# Tuning a minibinder against a Mop domain protein

The starting design is a 93-residue minibinder that meets its target, a Mop domain-containing protein from Cytophagia, mainly through its first strand, the following loop, and its first and third helices.

Target sequence: MNSFKAKISDIKTSGSFSLVSLNANGLKLKSIVIDTPETADYIQLNNEVNVIFKELEASIAIQANLPISLQNQISGDITDIQKGQLLARITLQTQVGPITSVITSGSADKLGLTVGQEVFALIKTNELMLSKE

Starting design: GKKKERELEFYISIAGTEFRLYAEGDEYVYEVNDKEVSAEEAIKLLKAKFKKVFGKEADKAIEKAEKESKNPASLFENLGKTMKDLALLKLAQ

Co-folded model of the target and the binder:
């Protein structure tokens, strides 16, 4: 599980749901939550929250700014690759600290991932979670 | 309760109620609003929140998650993920 602090920079609410924009040391992120300012006190502008996502939910791209629907991109340099028989654990150093991604070993091989390489972690807005401080 | 290394496996907040799943050795620990509860109680509460927020759309999604899940921890996580997916679809309308 990856986790880091961010501040809420925008909130768009519809029914029981909110699209929350976040800023973490200049990194801009978006999360969909099943909370509103009326149902949960932590949904407030400038409030500090924890951003949380699973290593298995983080994809790796070797190019910046791919024309894809994934709105959360976190750039970083690979610091460690732990390859097993089926899965590879990739650790990035990023502007929000260490981030881990788990992908198939075959994908890591096809992408030619190496320590020191700049890559981009991609996370869907519905897979990025927010918790109160 | 004796605390061991707990690793957060899943988190969701729904209408102000927080649900957490931890891995602790070979076992799972469930919390609702920072209170440790049984797997059965956590799933019951999560389903109740699902139905409250999504109404009748929750019924099909819960049935599917129950059929596809192999154990209580996977059911808990699959319910939470399905709610996040449905929230995305609702916001796209």
């Amino acid at each position: 599980m990856n986790s880091f602090k961010a501040k809420i920079s925008d909130i768009k609410t519809s029914g029981s749901f909110s699209l929350v924009s976040l800023n973490a040391n200049g990194l801009k992120l978006k999360s969909i939550v099943i909370d509103t300012p009326e149902t949960a006190d932590y949904i407030q502008l400038n409030n500090e929250v924890n951003v949380i996502f699973k290593e298995l939910e983080a994809s790796i791209a070797i190019q910046a700014n791919l024309p894809i629907s994934l709105q959360n991109q976190i750039s970083g340099d690979i610091t460690d690759i732990q390859k097993g028989q089926l899965l590879a654990r990739i650790t990035l150093q990023t502007q929000v600290g260490p981030i881990t991604s788990v992908i198939t070993s075959g994908s890591a091989d096809k992408l030619g991932l190496t320590v020191g390489q700049e890559v981009f972690a991609l996370i869907k807005t519905n897979e990025l979670m927010l918790s109160k401080e | 309760g004796k605390k061991k290394e707990r690793e957060l496996e899943f988190y969701i907040s729904i209408a102000g109620t927080e649900f957490r799943l931890y891995a602790e050795g070979d076992e799972y620990v469930y919390e609702v609003n920072d209170k440790e509860v049984s797997a059965e109680e956590a799933i019951k509460l999560l389903k109740a929140k699902f139905k409250k927020v999504f109404g009748k759309e929750a019924d099909k999604a819960i049935e599917k998650a129950e059929k596809e899940s192999k154990n209580p921890a996977s059911l808990f996580e699959n319910l939470g993920k399905t709610m996040k997916d449905l929230a995305l679809l609702k916001l796209a309308q």

The binder's first strand lies against target Met129, Leu130 and Ser131, and its loop hydrogen-bonds to target Ile34 and Asp35. The two helices cover a hydrophobic patch made of target Phe17, Ile32 and Ile34.

All structures and binding outcomes here are computed, not measured. Each trial mutates the best binder so far, called the parent sequence, and is compared with it.

## Trial 1: Leu88 to Met

Problem: Binder Leu88, in the third helix, rests against target Ile32 and Asn126. My budget covers only variants predicted to bind better. Does Leu88 to Met qualify?

Solution: It qualifies; predicted binding goes up, and Met88 joins the parent sequence. It touches the same two residues, so its flexible, unbranched side chain may simply fit them better.

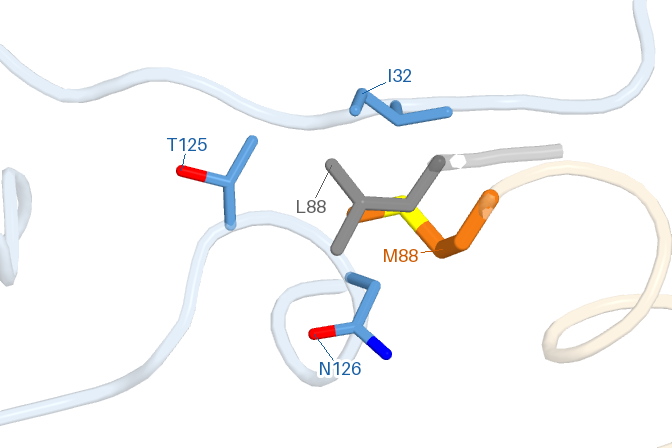
Leu88 to Met beside target Ile32, Thr125 and Asn126, with the old side chain gray, the new one orange and target residues blue. Throughout, dashed lines are the polar contacts of just the one model drawn; the text counts only contacts that most of the models share.

## Trial 2: Glu63 to Lys and Lys90 to Ile

Problem: Binder Glu63, in the second helix, has no lasting target contact, while Lys90, in the third, leans on target Phe17. What would you anticipate from Glu63 to Lys plus Lys90 to Ile?

Solution: A predicted improvement, and both are kept. Lys63 stays out of contact, Ile90 still meets target Phe17, and binder Lys84 lets go of target Asn126. Nonpolar isoleucine plausibly suits the aromatic ring, but neither mutation can be credited alone.

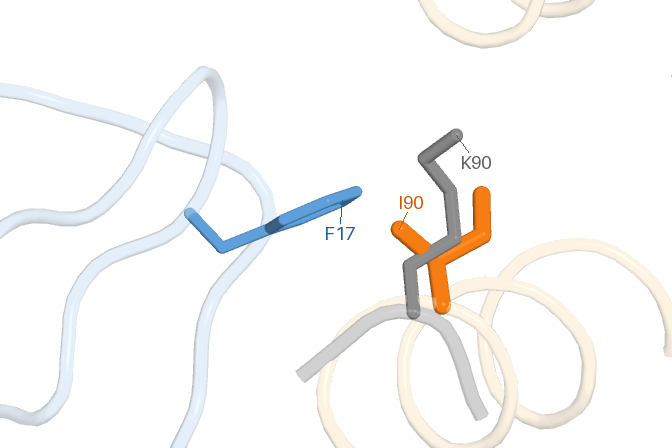
Lys90 to Ile beside target Phe17.

## Trial 3: Ile12 to Met

Problem: Binder Ile12, in the first strand, only grazes target Ile34. What's the binding outcome of Ile12 to Met?

Solution: No meaningful shift is predicted, so Ile12 stays. Methionine remains just as marginal, and a new contact between binder Lys84 and target Met129 brings no evident benefit.

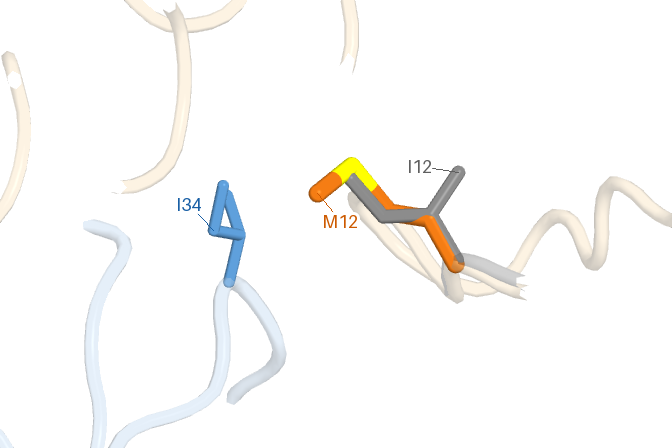
Ile12 to Met near target Ile34.

## Trial 4: Ala87 to Met

Problem: Binder Ala87, in the third helix, touches target Phe17. Does the Ala87 to Met variant hold the target more tightly?

Solution: Seemingly yes, by prediction, and Met87 is carried forward. It keeps target Phe17 and also reaches Ile32 and Val33, probably filling hydrophobic space that alanine leaves empty.

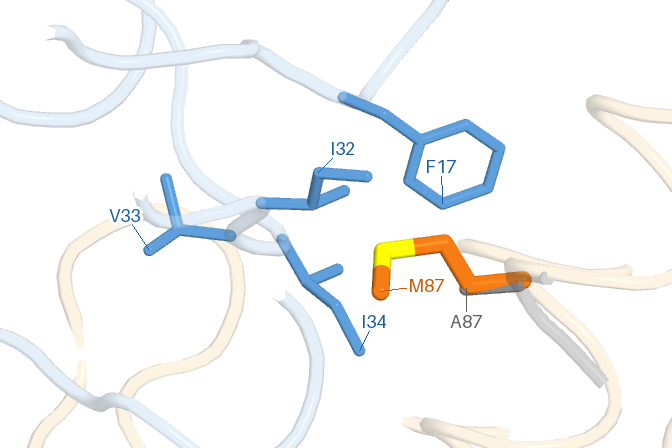
Ala87 to Met with target Phe17, Ile32, Val33 and Ile34.

## Trial 5: Gly16 to Thr

Problem: Binder Gly16, in the loop, hydrogen-bonds through its backbone to target Asp35. Does Gly16 to Thr qualify for a budget reserved for better binders?

Solution: It doesn't; predicted binding falls sharply, and Gly16 stays. Threonine trades that bond for a backbone hydrogen bond and packing with target Thr39, which binder Ala15 stops touching. The loop may need a shape that a branched residue cannot easily adopt.

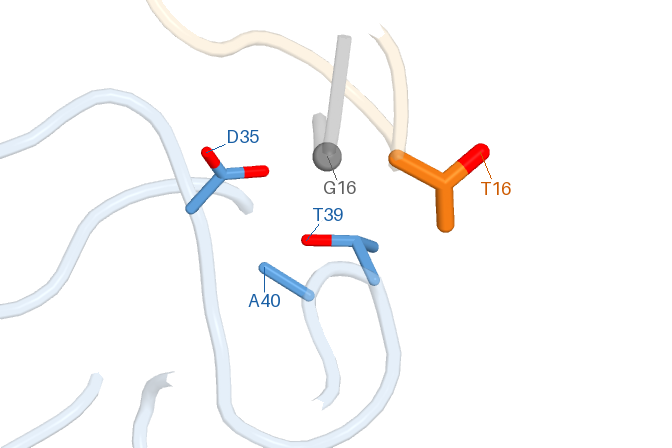
Gly16 to Thr with target Asp35, Thr39 and Ala40.

## Trial 6: Met87 to Val

Problem: Binder Met87 spans target Phe17, Ile32 and Val33. If you try Met87 to Val, what do you expect?

Solution: A decline in modelled binding, so Met87 remains. Valine touches target Phe17 and Ile34 but, like alanine, seems too short for Ile32 and Val33. Binder Asp85 also ends up near target Glu127, where the negative charges may repel.

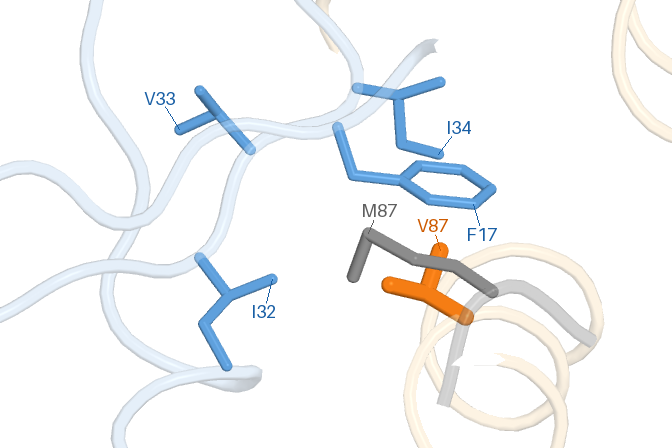
Met87 to Val with target Phe17, Ile32, Val33 and Ile34.

## Trial 7: Met83 to Ala

Problem: Binder Met83, in the third helix, now only brushes target Ile34. What does Met83 to Ala do to binding?

Solution: The prediction improves, and Ala83 enters the parent sequence. Its own contact stays slight, but binder Met87, one turn away, now settles against target Ile34. Trimming one side chain may give its neighbor room.

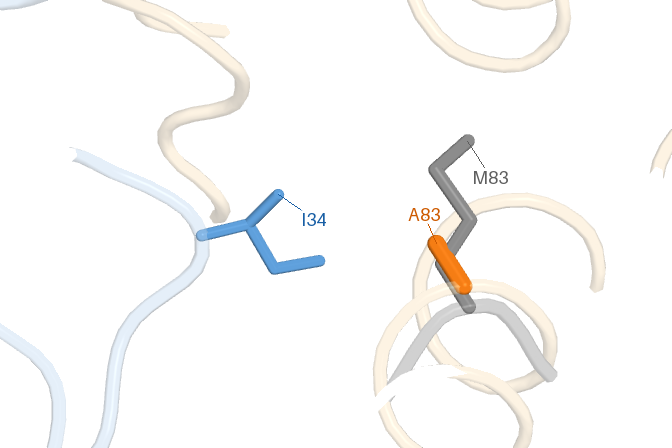
Met83 to Ala near target Ile34.

## Trial 8: Tyr11 to Gln

Problem: Binder Tyr11, in the first strand, lies across target Ile52, Met129, Leu130 and Ser131 and hydrogen-bonds to the Leu130 backbone. Does Tyr11 to Gln tighten the grip?

Solution: Seemingly not; the modelled grip loosens, and Tyr11 stays. Glutamine keeps the hydrogen bond but loses the packing. New hydrogen bonds from binder Glu18 and Arg20 to target Ser131 apparently cannot replace the ring's broad surface.

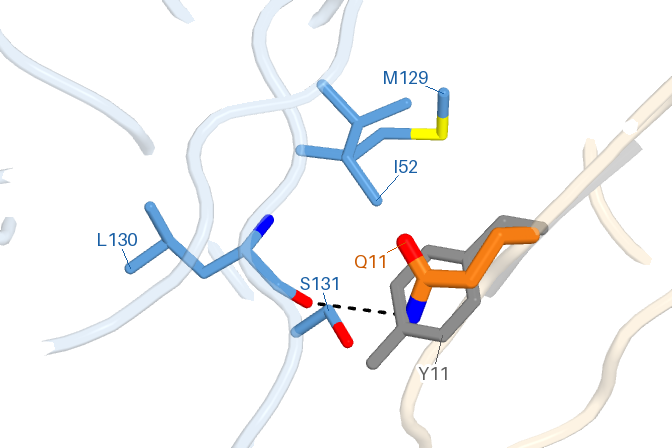
Tyr11 to Gln with target Ile52, Met129, Leu130 and Ser131.

## Trial 9: Ser13 to Trp and Val53 to Asn

Problem: Binder Ser13, in the first strand, hydrogen-bonds to target Asp35. Binder Val53, in the first helix, sits against target Phe17 and Ile34. If I can fund only improvements, does Ser13 to Trp with Val53 to Asn qualify?

Solution: It doesn't; predicted binding drops steeply, and both are discarded. No reliable bound arrangement emerges, so the new contacts are unknown. Tryptophan may crowd a small polar site, and asparagine may suit the oily patch poorly; either or both could be responsible.

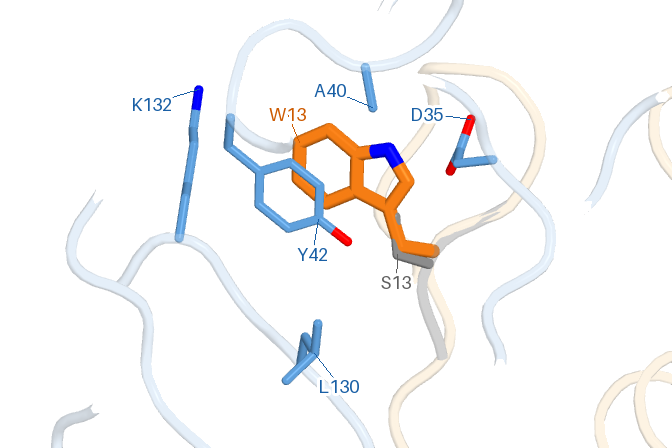
Ser13 to Trp with target Asp35, Ala40, Tyr42, Leu130 and Lys132.

## Trial 10: Lys4 to Pro and Tyr11 to Phe

Problem: Binder Lys4 sits in a loop without a stable target contact, while Tyr11 covers target Ile52 and Met129 through Ser131. What would you anticipate from Lys4 to Pro with Tyr11 to Phe?

Solution: Essentially no predicted change, and neither is adopted. Pro4 makes no lasting contact. Phe11 keeps the packing without the hydrogen bond to target Leu130, and binder Glu18 gains contact with target Ser131.

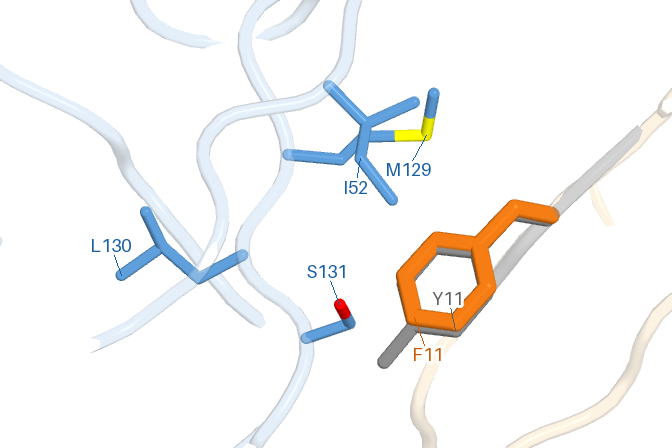
Tyr11 to Phe, from the double mutant, with target Ile52, Met129, Leu130 and Ser131.

## Trial 11: Tyr11 to Phe

Problem: Binder Tyr11 offers both ring packing and a hydrogen bond to target Leu130. What's the outcome of Tyr11 to Phe alone?

Solution: No meaningful shift in computed binding, so Tyr11 remains. Again the packing survives, the bond disappears, and binder Glu18 meets target Ser131. Together with the glutamine result, this suggests the ring matters more than the hydroxyl.

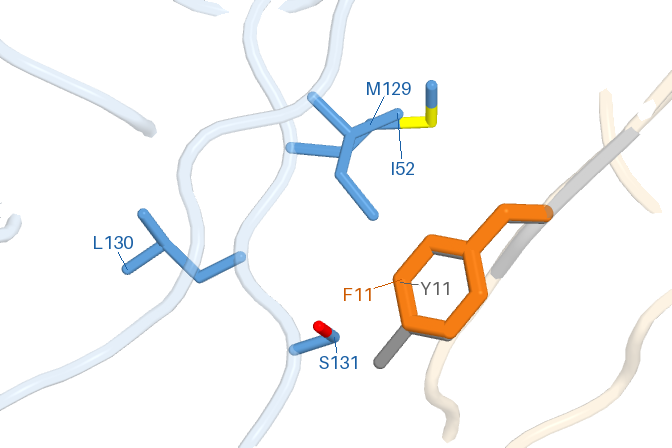
Tyr11 to Phe with target Ile52, Met129, Leu130 and Ser131.

## Trial 12: Gly16 to Ile and Ile90 to Phe

Problem: Binder Gly16 bonds to target Asp35, and binder Ile90 touches target Phe17. Does combining Gly16 to Ile with Ile90 to Phe give a tighter hold?

Solution: Seemingly not; the predicted hold is far weaker, and neither is kept. Both contacts persist and Ile16 adds target Ala40, but binder Leu91 loses target Ile32. Loop strain would fit the threonine result, although Phe90 could also disturb the helix's packing.

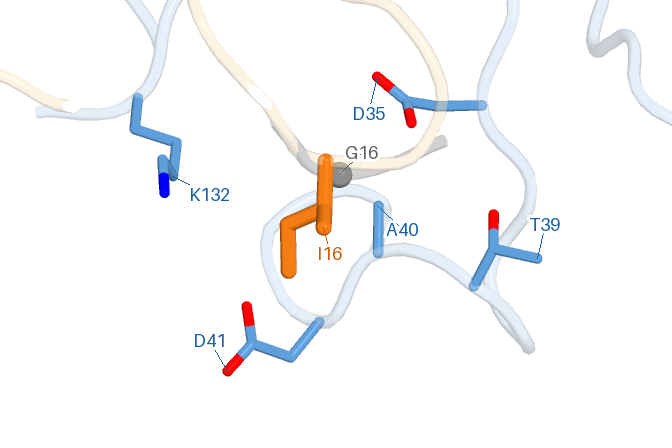
Gly16 to Ile with target Asp35, Thr39, Ala40, Asp41 and Lys132.

## Trial 13: Lys51 to Ile

Problem: Binder Lys51, in the first helix, has no regular partner on the target. Does Lys51 to Ile earn a place in my improvements-only budget?

Solution: It doesn't; predicted binding is flat, and Lys51 stays. Isoleucine finds no partner either, which probably explains why.

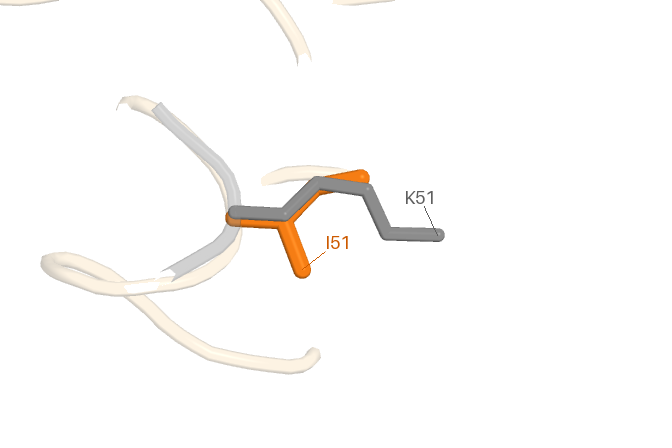
Lys51 to Ile, with no target residue close enough to draw.

## Trial 14: Val53 to Ile

Problem: Binder Val53 nestles against target Phe17 and Ile34. What do you expect from Val53 to Ile?

Solution: Essentially no change in modelled binding, so Val53 remains. Isoleucine keeps both contacts and adds target Ser16, but valine seems to cover the useful hydrophobic surface already.

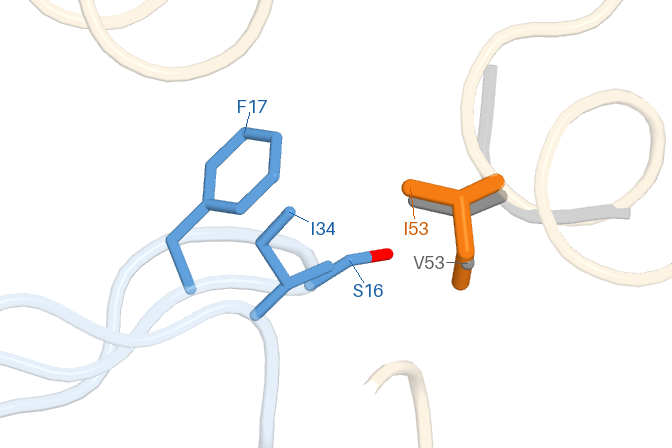
Val53 to Ile with target Ser16, Phe17 and Ile34.

## Trial 15: Glu24 to Gln

Problem: Binder Glu24, in the second strand, makes no consistent target contact. How does Glu24 to Gln affect binding?

Solution: No meaningful shift is computed, and the parent sequence stands. Glutamine also stays off the interface, so this charge probably matters little to the target.

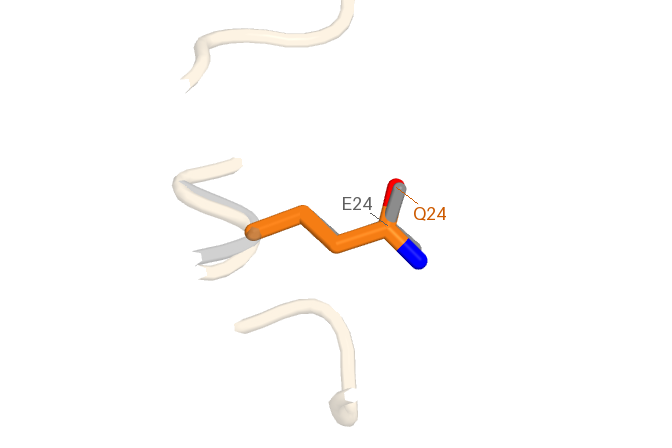
Glu24 to Gln, with no target residue near enough to show.

## Trial 16: Phe10 to Val

Problem: Binder Phe10, in the first strand, lightly brushes target Met1 and Lys54. Does the Phe10 to Val variant hold on more tightly?

Solution: Seemingly not; its predicted grip loosens, and Phe10 stays. Valine grazes only target Met1. Binder Lys81 is no longer near the like-charged target Lys54, but binder Leu91 loses target Ile32. The direct contacts explain little; perhaps the ring supports the binder's own packing.

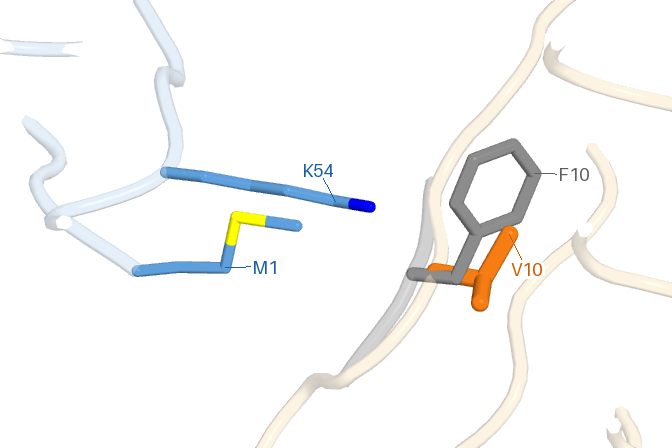
Phe10 to Val near target Met1 and Lys54.

## The resulting design

The best design comes from trial 7 and carries Glu63 to Lys, Met83 to Ala, Ala87 to Met, Leu88 to Met and Lys90 to Ile. It is predicted to bind far better than the start, with a confidently modelled interface.

Final sequence: GKKKERELEFYISIAGTEFRLYAEGDEYVYEVNDKEVSAEEAIKLLKAKFKKVFGKEADKAIKKAEKESKNPASLFENLGKTAKDLMMLILAQ

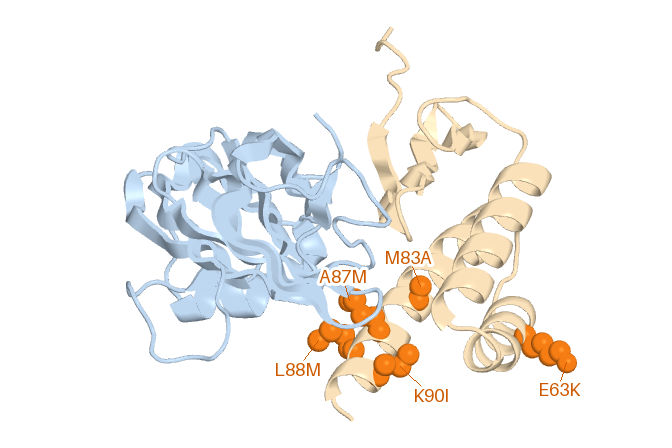
The final complex, with the target pale blue, the binder pale orange and side chains that differ from the start as orange spheres.

## What this target wants

The predictions favor hydrophobic coverage of target Phe17, Ile32, Val33 and Ile34. On the binder, that means long, flexible methionines at 87 and 88, a small residue at 83, and nonpolar support from Val53, Phe54, Ile90 and Leu91.

Along the binder's first strand and loop, they favor phenylalanine at 10, tyrosine or phenylalanine at 11, and glycine at 16. Binder Ser13, Ala15 and Gly16 hydrogen-bond to target Asp35. Binder Glu77 and Lys84 form salt bridges with target Lys54 and Glu127, respectively, though no trial mutates them.

The predictions argue against valine at binder position 10 or 87, glutamine at 11, branched residues at 16, and the pairing of bulky Trp13 with polar Asn53.